The target is thioredoxin: MEIIILGSGCPNCRKLEENAKKAAAELKIKAKFSKITDYAKMAEYGISATPALVIDGEVVLSGTYSSAQAIKEILGDYI

The starting antibody Fv, numbered sequentially along each chain: VH: QVQLQQSGAELVRPGTSVKVSCKASGYSSTSSIMEWIKQRPGQGLEWIGVILHVNGFANYNEKFRVKATLTADKSSSTAYMQLSSLTSDDSAVYFCARRREHYWGQGTLVTVSA VL: DIVMTQAAPSVPVTPGESVSISCRSSKSLDSPDGENNLFWFLQRPGQSPQVLIYRVSDRHSGVPDRFSGSGSGTAFTLRISRVEAEDVGVYYCMQRRKGPVTFGSGTRLEIK

Backbone model:
């Protein structure tokens, strides 16, 4: 499972990353985490706002962060 | 066993809108990422987008970003797709598909006729 | 968008024989986690597509072991051994490596 955080390193971006890592750890998922901060590369995902969460190439969240529990519910559909 | 039940066939006029539903039932029906796929006769399959019940977030294929609006009602385990400004190019069978376990609904035929 | 190409629009087969269906992607589907999100679906006449294979080679529950998938990078193959009459339909490959999700154009399996 590949999990990508799209964002410039803002507080919400860090919170999203923390919560995504916590959710994956709680589900015992072997995930590869990456961050993309380059705006040109982020635009390739078609997002309108940062931060964004990408799971296996699919944008599942844009423009805010989510709780670890909400991210666990999302990750449950990918395992 | 999860089942996906889609709403019935639609015959509609150009320039109008239509809303197709997809209800999940059975064990494990309460969570889901629901996808929508278009198939025209003799054509391949086109991914429209995905709707997440947990937060209402929708992600679209850019080709369909203006045409389609995806929503979900978590309490009824139902996803919806609204197609706007209908033209004959929108005549197709539309499938919902559960991201988890990859089950597909039976399809909804939409026919746009003057 | 990643273009998925199935060069053969149809493949004739005699029941009991084996057949291979090819799919190529315009970009590598290899990911940093070592997984390829390449799927195979069968759409029988008048039915919805059903998943056969996920992650290149993993059979979905209830799919006979005479269906097997292989490949990496940009080239993938679905092999069907001991073809039966119920295997008739259109086979699609699909990628989830990068959005939007895209499908191959389909390969019709026909009994000759």
């Amino acid at each position: 499972m590949e999990i990508i955080i799209l964002g410039s390193g803002c507080p919400n971006c860090r919170k999203l990353e923390e919560n995504a890592k916590k959710a994956a750890a709680e589900l015992k998922i072997k995930a590869k985490f990456s961050k993309i901060t380059d705006y040109a590369k982020m635009a390739e995902y078609g997002i309108s706002a940062t931060p964004a969460l990408v799971i296996d190439g699919e944008v599942v969240l844009s423009g805010t962060y989510s709780s670890a529990q909400a991210i666990k519910e999302i990750l449950g559909d990918y395992i | 066993q999860v089942q996906l039940q889609q709403s019935g066939a639609e015959l509609v006029r150009p320039g109008t809108s239509v809303k197709v539903s997809c209800k999940a039932s059975g064990y494990s029906s309460t969570s889901s990422i629901m996808e929508w796929i278009k198939q025209r006769p003799g054509q391949g399959l086109e991914w429209i987008g995905v709707i997440l019940h947990v937060n209402g977030f929708a992600n679209y294929n850019e080709k369909f970003r203006v045409k389609a609006t995806l929503t979900a009602d978590k309490s009824s385990s139902t996803a919806y797709m609204q197609l706007s400004s209908l033209t004959s190019d929108d005549s197709a069978v539309y499938f919902c598909a559960r991201r988890r376990e990859h089950y597909w609904g039976q399809g909804t035929l939409v026919t746009v006729s003057a | 968008d990643i273009v998925m190409t199935q060069a053969a629009p149809s493949v004739p087969v005699t029941p009991g024989e084996s057949v291979s269906i090819s799919c190529r992607s315009s970009k590598s589907l290899d990911s940093p986690d070592g997984e390829n999100n390449l799927f195979w679906f069968l759409q029988r006449p008048g039915q919805s597509p059903q998943v056969l294979i996920y992650r290149v080679s993993d059979r979905h529950s209830g799919v006979p072991d005479r269906f097997s998938g292989s490949g990496s990078g940009t080239a993938f193959t679905l092999r069907i051994s001991r073809v039966e009459a119920e295997d008739v339909g259109v086979y699609y490959c699909m990628q989830r490596r990068k959005g939007p999700v895209t499908f191959g154009s389909g390969t019709r399996l026909e009994i000759k």

All structures and effects on binding here are computed predictions, not measurements.

## Mutant 1: CDR-L3

Where does light Lys98 to Arg stand against the starting design, our first template? Level, by prediction. Either positive side chain forms a salt bridge with target Glu44, so the template stays.

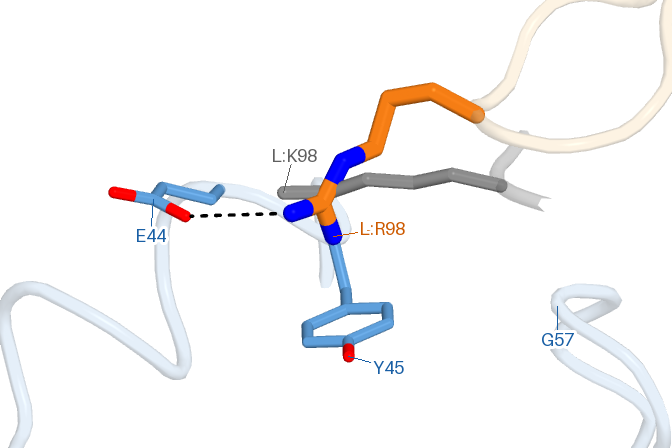
Light Lys98 to Arg with target Glu44 and Tyr45, showing the old side chain gray, the new orange and target residues blue. The close-ups each come from a single predicted structure, whose polar contacts are dashed; some don't hold up in repeat predictions, and the text doesn't count them.

## Mutant 2: CDR-L3

Would light Gly99 to Gln hold the target more firmly? Yes, the prediction says, and this becomes the template. Glycine only grazes target Gly57, whereas glutamine lies against target Glu58 and hydrogen-bonds to the backbone of target Val59, probably anchoring the loop to that strand. Heavy Glu35 also no longer sits close to the like-charged target Glu58.

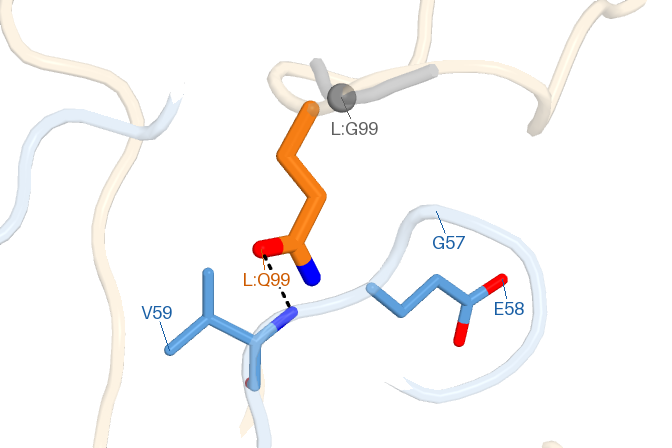
Light Gly99 to Gln with target Gly57, Glu58 and Val59.

## Mutant 3: CDR-H1 and H2

Do heavy Ser32 to Lys and heavy Asn55 to Tyr strengthen, weaken or preserve binding? They are predicted to weaken it greatly. The serine skimmed target Asp77, and the asparagine target Val60, Leu61 and Ile74. Larger residues may not fit, but no reliable complex emerges to show why.

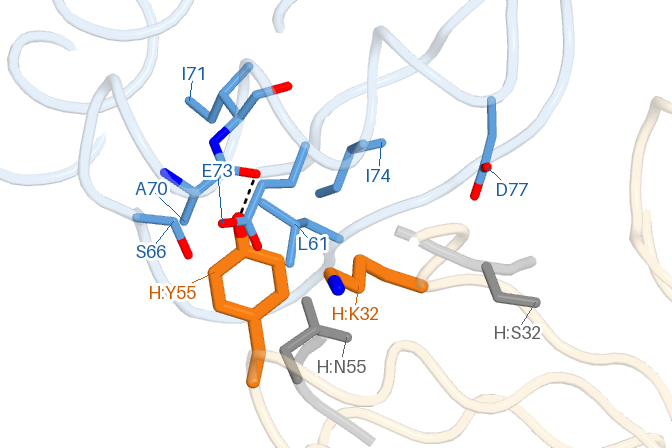
Heavy Ser32 to Lys and Asn55 to Tyr with target Leu61, Ile74 and Asp77.

## Mutant 4: CDR-H1

Does heavy Ile33 to Arg make a stronger or weaker candidate? Weaker, as modelled. Arginine keeps isoleucine's contacts with target Asp77 and Tyr78, adding a hydrogen bond to that tyrosine and a salt bridge to target Glu58. But heavy Arg99 loses its hold on both partners, and heavy Glu35 again nears target Glu58. The new bridge seems merely to displace an existing one.

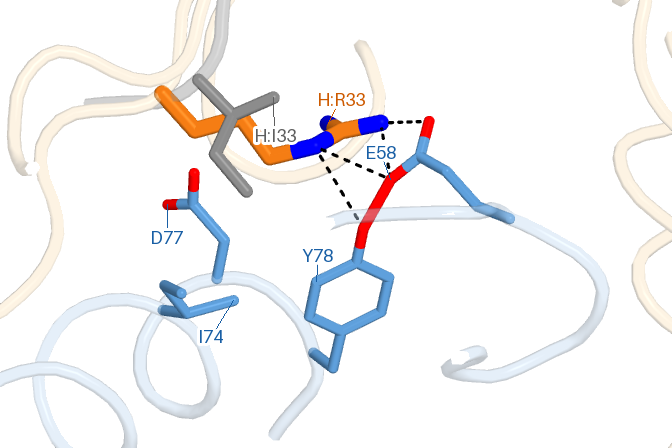
Heavy Ile33 to Arg with target Glu58, Asp77 and Tyr78.

## Mutant 5: CDR-H3 and L3

Where do heavy Arg98 to Phe, light Arg97 to Trp and light Gln99 to Gly leave predicted binding? Far behind the template. Heavy position 98 had little contact to lose. Tryptophan gives up the salt bridge to target Glu2, and glycine drops the grip on target Glu58 and Val59. Those losses plausibly add up.

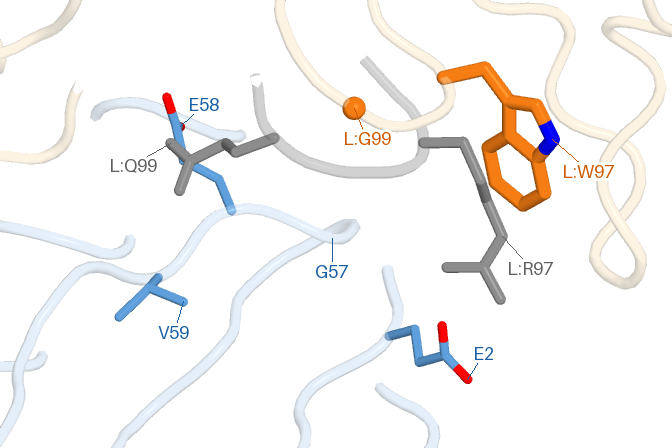
Light Arg97 to Trp and Gln99 to Gly with target Glu2, Glu58 and Val59.

## Mutant 6: CDR-H2 and L3

Would heavy Asn59 to Val, light Arg96 to Tyr and light Arg97 to Ser tighten the hold? No, the predicted hold is much looser, with no dependable placement. The asparagine merely brushed target Val59, but the arginines paired with target Glu58 and Glu2, so lost charge pairing is the likeliest cause.

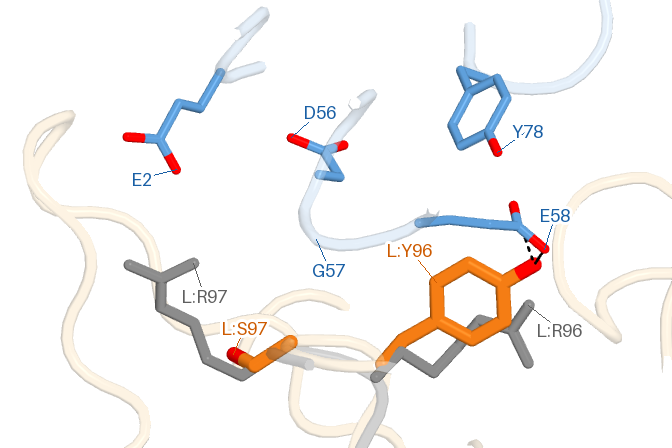
Light Arg96 to Tyr and Arg97 to Ser with target Glu2 and Glu58.

## Mutant 7: CDR-H3 and L1

What is the estimate for heavy Arg98 to Met with light Pro32 to Arg? Predicted binding is preserved, and the template stays. Methionine makes no lasting contact. Where proline rested on target Glu2, arginine forms a salt bridge, and its backbone bonds to target Lys32. Hydrogen bonds lost from heavy Ser31 and light Asp33 may cancel the gain.

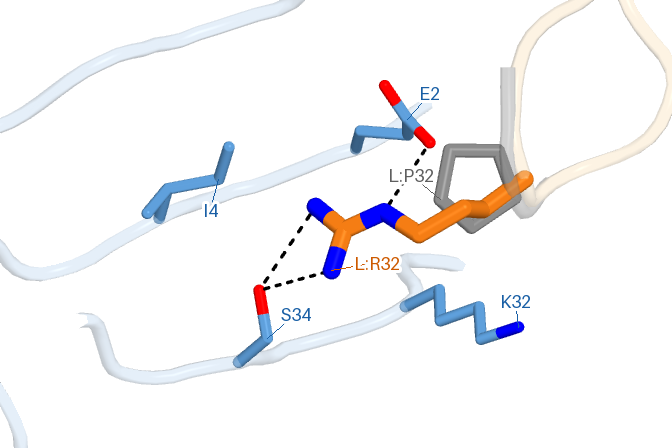
Light Pro32 to Arg with target Glu2 and Lys32.

## Mutant 8: CDR-H1, H2 and H3

Is a mutant with heavy Ser31 to Gly, Phe57 to Leu and Arg99 to Tyr stronger or weaker? Far weaker, by prediction, and its position is uncertain. The serine bonded to target Asp77, the phenylalanine covered target Val59 through Ser62, and the arginine bridged to target Glu58. Any of these losses could matter.

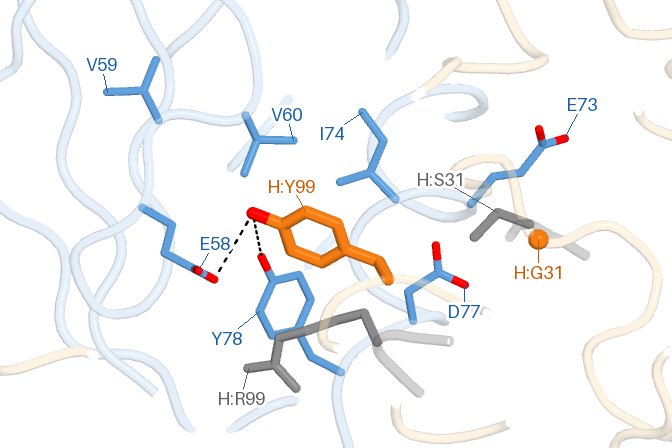
Heavy Ser31 to Gly and Arg99 to Tyr with target Glu58, Asp77 and Tyr78.

## Mutant 9: CDR-H2 and L1

How do heavy Leu52 to Phe and light Asp33 to Gln compare with the template? Level in predicted binding, so neither is kept. Phenylalanine covers target Val60 and Ile74 as leucine did. Glutamine removes a negative charge near target Asp56, but the hydrogen bond to the backbone of target Glu2 disappears, as does light Arg97's salt bridge, perhaps evening things out.

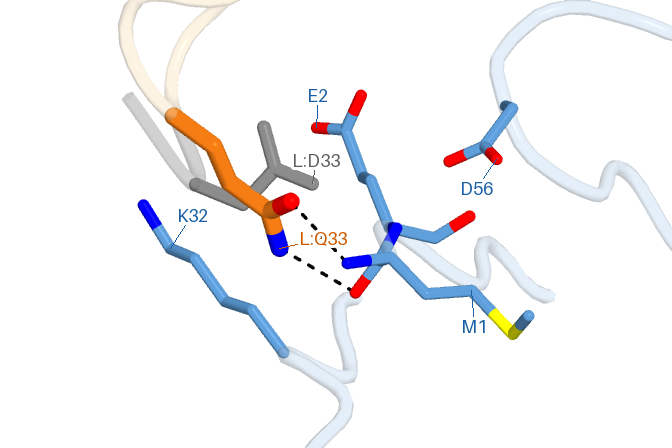
Light Asp33 to Gln with target Met1, Glu2 and Asp56.

## Mutant 10: CDR-H1 and H3

Would heavy Ser31 to Arg, Ile33 to Thr and Arg98 to Gly bind more firmly? No, less firmly, as computed. Heavy position 31 trades its bond to target Asp77 for one to the backbone of target Gly76. Threonine adds a bond to target Asp77 but leaves target Tyr78, and glycine has no stable contact. Heavy Arg100 takes over target Glu58 from heavy Arg99, with heavy Glu35 unfavorably close. No single swap can be blamed.

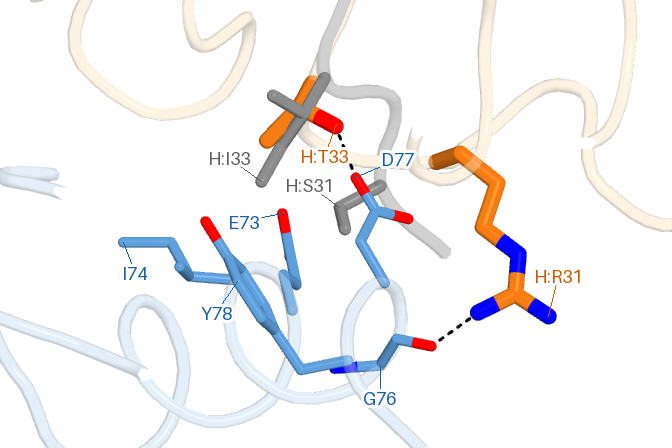
Heavy Ser31 to Arg and Ile33 to Thr with target Gly76, Asp77 and Tyr78.

## Mutant 11: CDR-H1

Does heavy Ser31 to Ala strengthen, weaken or preserve binding? It weakens it, by this estimate. Alanine lacks the hydroxyl that bonded to target Asp77, which suggests that a small hydrogen-bond donor suits this spot beside the helix.

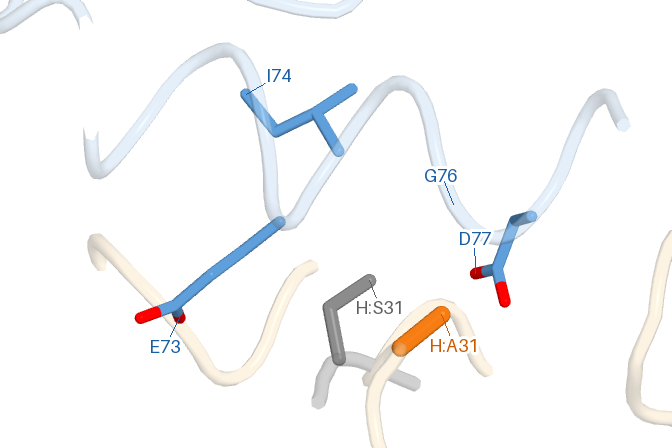
Heavy Ser31 to Ala with target Glu73 and Asp77.

## Mutant 12: CDR-H1 and H3

Do heavy Ile33 to Lys and Arg100 to Lys make a stronger or weaker candidate? Weaker, the prediction suggests. Heavy Lys33 reaches target Glu58 and Tyr78 but abandons target Asp77, which heavy Lys100 now only grazes. Heavy Glu35 also nears target Glu58. The added salt bridge apparently cannot compensate.

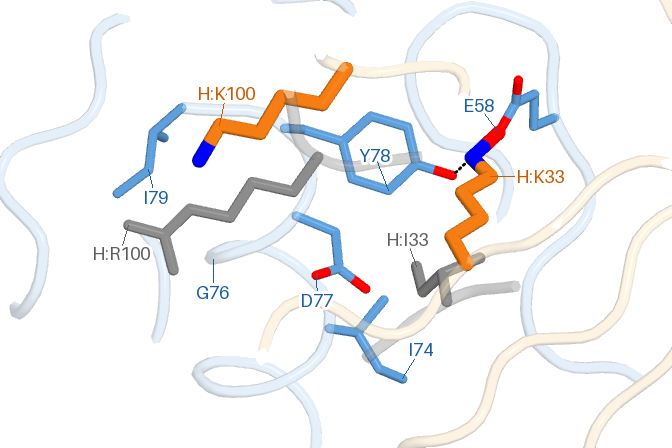
Heavy Ile33 to Lys and Arg100 to Lys with target Glu58, Asp77 and Tyr78.

## Mutant 13: CDR-L1 and L3

Where does the pairing of light Pro32 to Ser and light Lys98 to Arg stand? Ahead, by prediction, and both enter the template. Serine offers a hydroxyl and a backbone NH that proline lacks, and hydrogen-bonds to target Glu2 and Lys32. Arginine replaces a bond to the backbone of target Glu44 with a salt bridge and leans on target Tyr45, while heavy Ser31 loses its bond. The arginine swap alone was neutral on an earlier template, hinting that serine contributes more.

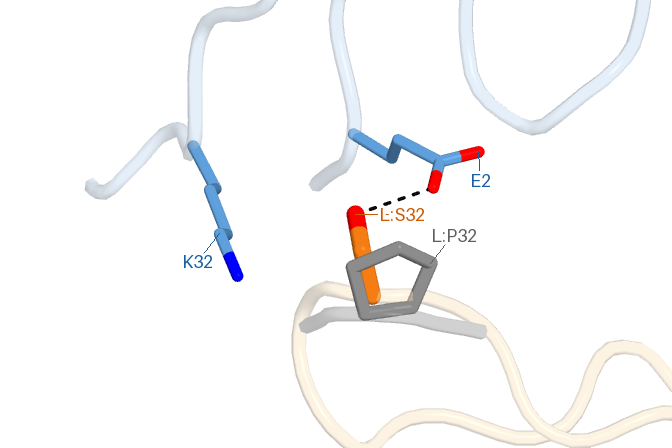
Light Pro32 to Ser with target Glu2 and Lys32.

## Mutant 14: CDR-L3

Would light Arg96 to Ser grip more firmly? No, the modelled grip weakens. A hydrogen bond replaces the salt bridge to target Glu58, and the antibody shifts: heavy Leu52 leaves target Ile74, and heavy Phe57 leaves target Val59 and Val60. The arginine may help keep that hydrophobic patch aligned.

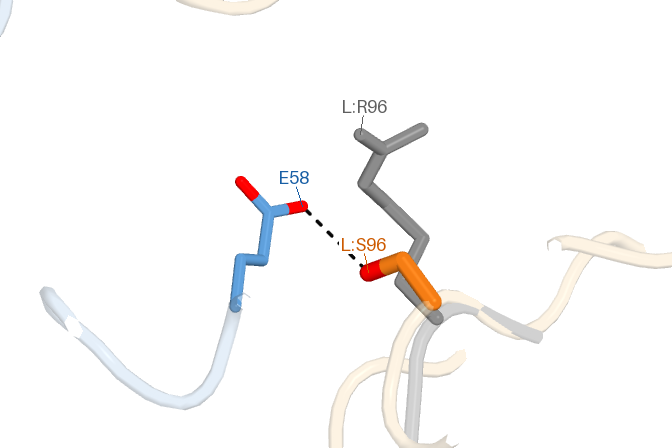
Light Arg96 to Ser with target Glu58, the old binder overlaid on the new pose.

## Mutant 15: CDR-H3

What is the likely effect of heavy Arg100 to Tyr? Predicted binding weakens. Arginine lay against target Asp77, while tyrosine contacts target Asp56 and Tyr78 instead, and heavy Val54 loses target Ala70. A neutral ring probably suits this acidic surface less well.

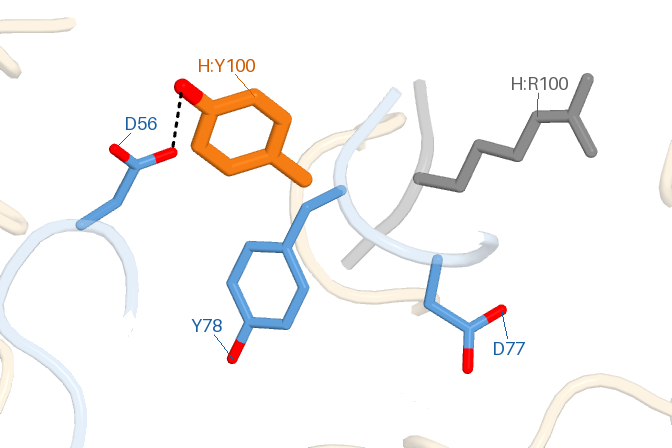
Heavy Arg100 to Tyr with target Asp56, Asp77 and Tyr78, the old binder overlaid on the new pose.

## Mutant 16: CDR-H1, H3 and L1

Is a mutant with heavy Ile33 to Thr, heavy Glu101 to Gly and light Asn37 to Gln stronger or weaker? Stronger, as predicted, and all three join the template. Threonine adds a hydrogen bond to target Asp77, heavy Ser31 regains its own, and the longer glutamine settles against target Asp56. Heavy position 101 makes no steady contact, though glycine there removes a negative charge. Heavy Arg100 takes over target Glu58 as heavy Arg99 moves to the backbone of target Ile79. Mutant 10 shared the threonine and this rearrangement yet fell behind, so credit belongs to the combination.

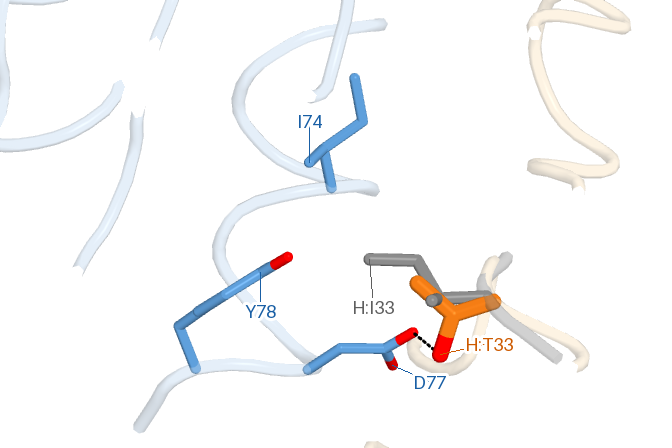
Heavy Ile33 to Thr with target Asp77 and Tyr78.

## Mutant 17: CDR-H1 and L1

Where do heavy Ser31 to Met and light Gln37 to Lys rank? Behind the template in predicted binding. Lysine gains a salt bridge to target Asp56, but methionine cannot keep the hydrogen bond to target Asp77, and heavy Glu35 nears target Glu58. The alanine result makes the lost hydroxyl a suspect.

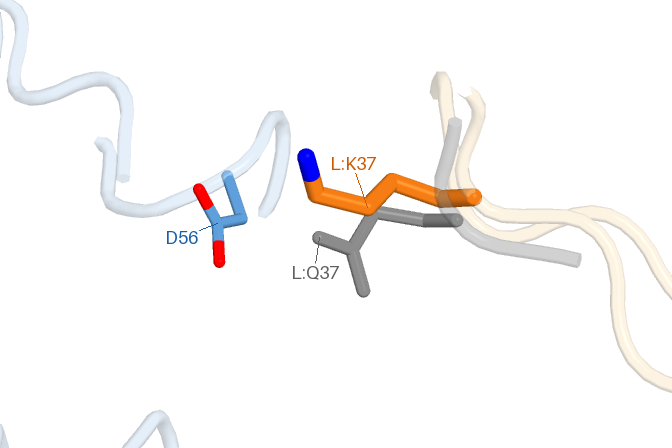
Light Gln37 to Lys with target Asp56.

## What does thioredoxin want from a binder?

The best design is mutant 16, predicted to bind far better than the start, with a confidently modelled interface: VH: QVQLQQSGAELVRPGTSVKVSCKASGYSSTSSTMEWIKQRPGQGLEWIGVILHVNGFANYNEKFRVKATLTADKSSSTAYMQLSSLTSDDSAVYFCARRRGHYWGQGTLVTVSA VL: DIVMTQAAPSVPVTPGESVSISCRSSKSLDSSDGENQLFWFLQRPGQSPQVLIYRVSDRHSGVPDRFSGSGSGTAFTLRISRVEAEDVGVYYCMQRRRQPVTFGSGTRLEIK

It carries heavy Ile33 to Thr and Glu101 to Gly, and light Pro32 to Ser, Asn37 to Gln, Lys98 to Arg and Gly99 to Gln.

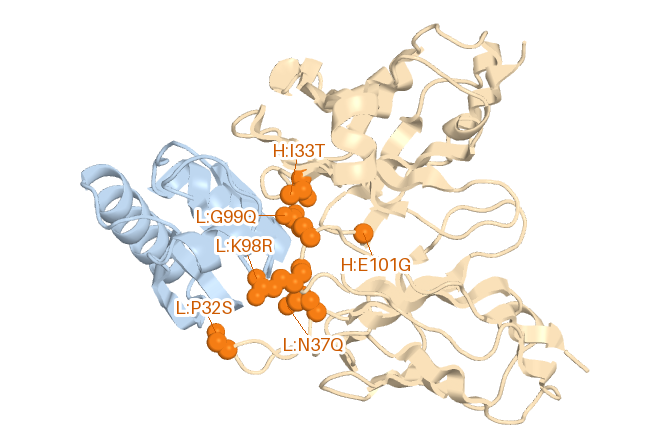
The final complex, with the target pale blue, the binder pale orange and changed side chains as orange spheres.

The predictions favor positive partners for the target's glutamates: light Arg96 and heavy Arg100 at Glu58, light Arg97 at Glu2, and heavy Lys74 at Glu73. They favor small hydroxyl residues at heavy 31 and 33 for target Asp77, and at light 32 for target Glu2. Glutamine at light 99 reaches the backbone of target Val59, while hydrophobic heavy Leu52, Val54 and Phe57 cover the patch around target Val60 and Ile74.

They disfavor long positive side chains at heavy 33, replacing heavy Ser31, removing the arginines at light 96 or heavy 100, and bringing heavy Glu35 near target Glu58. Even on this acidic surface, an extra salt bridge is no assurance of better predicted binding when existing contacts are lost.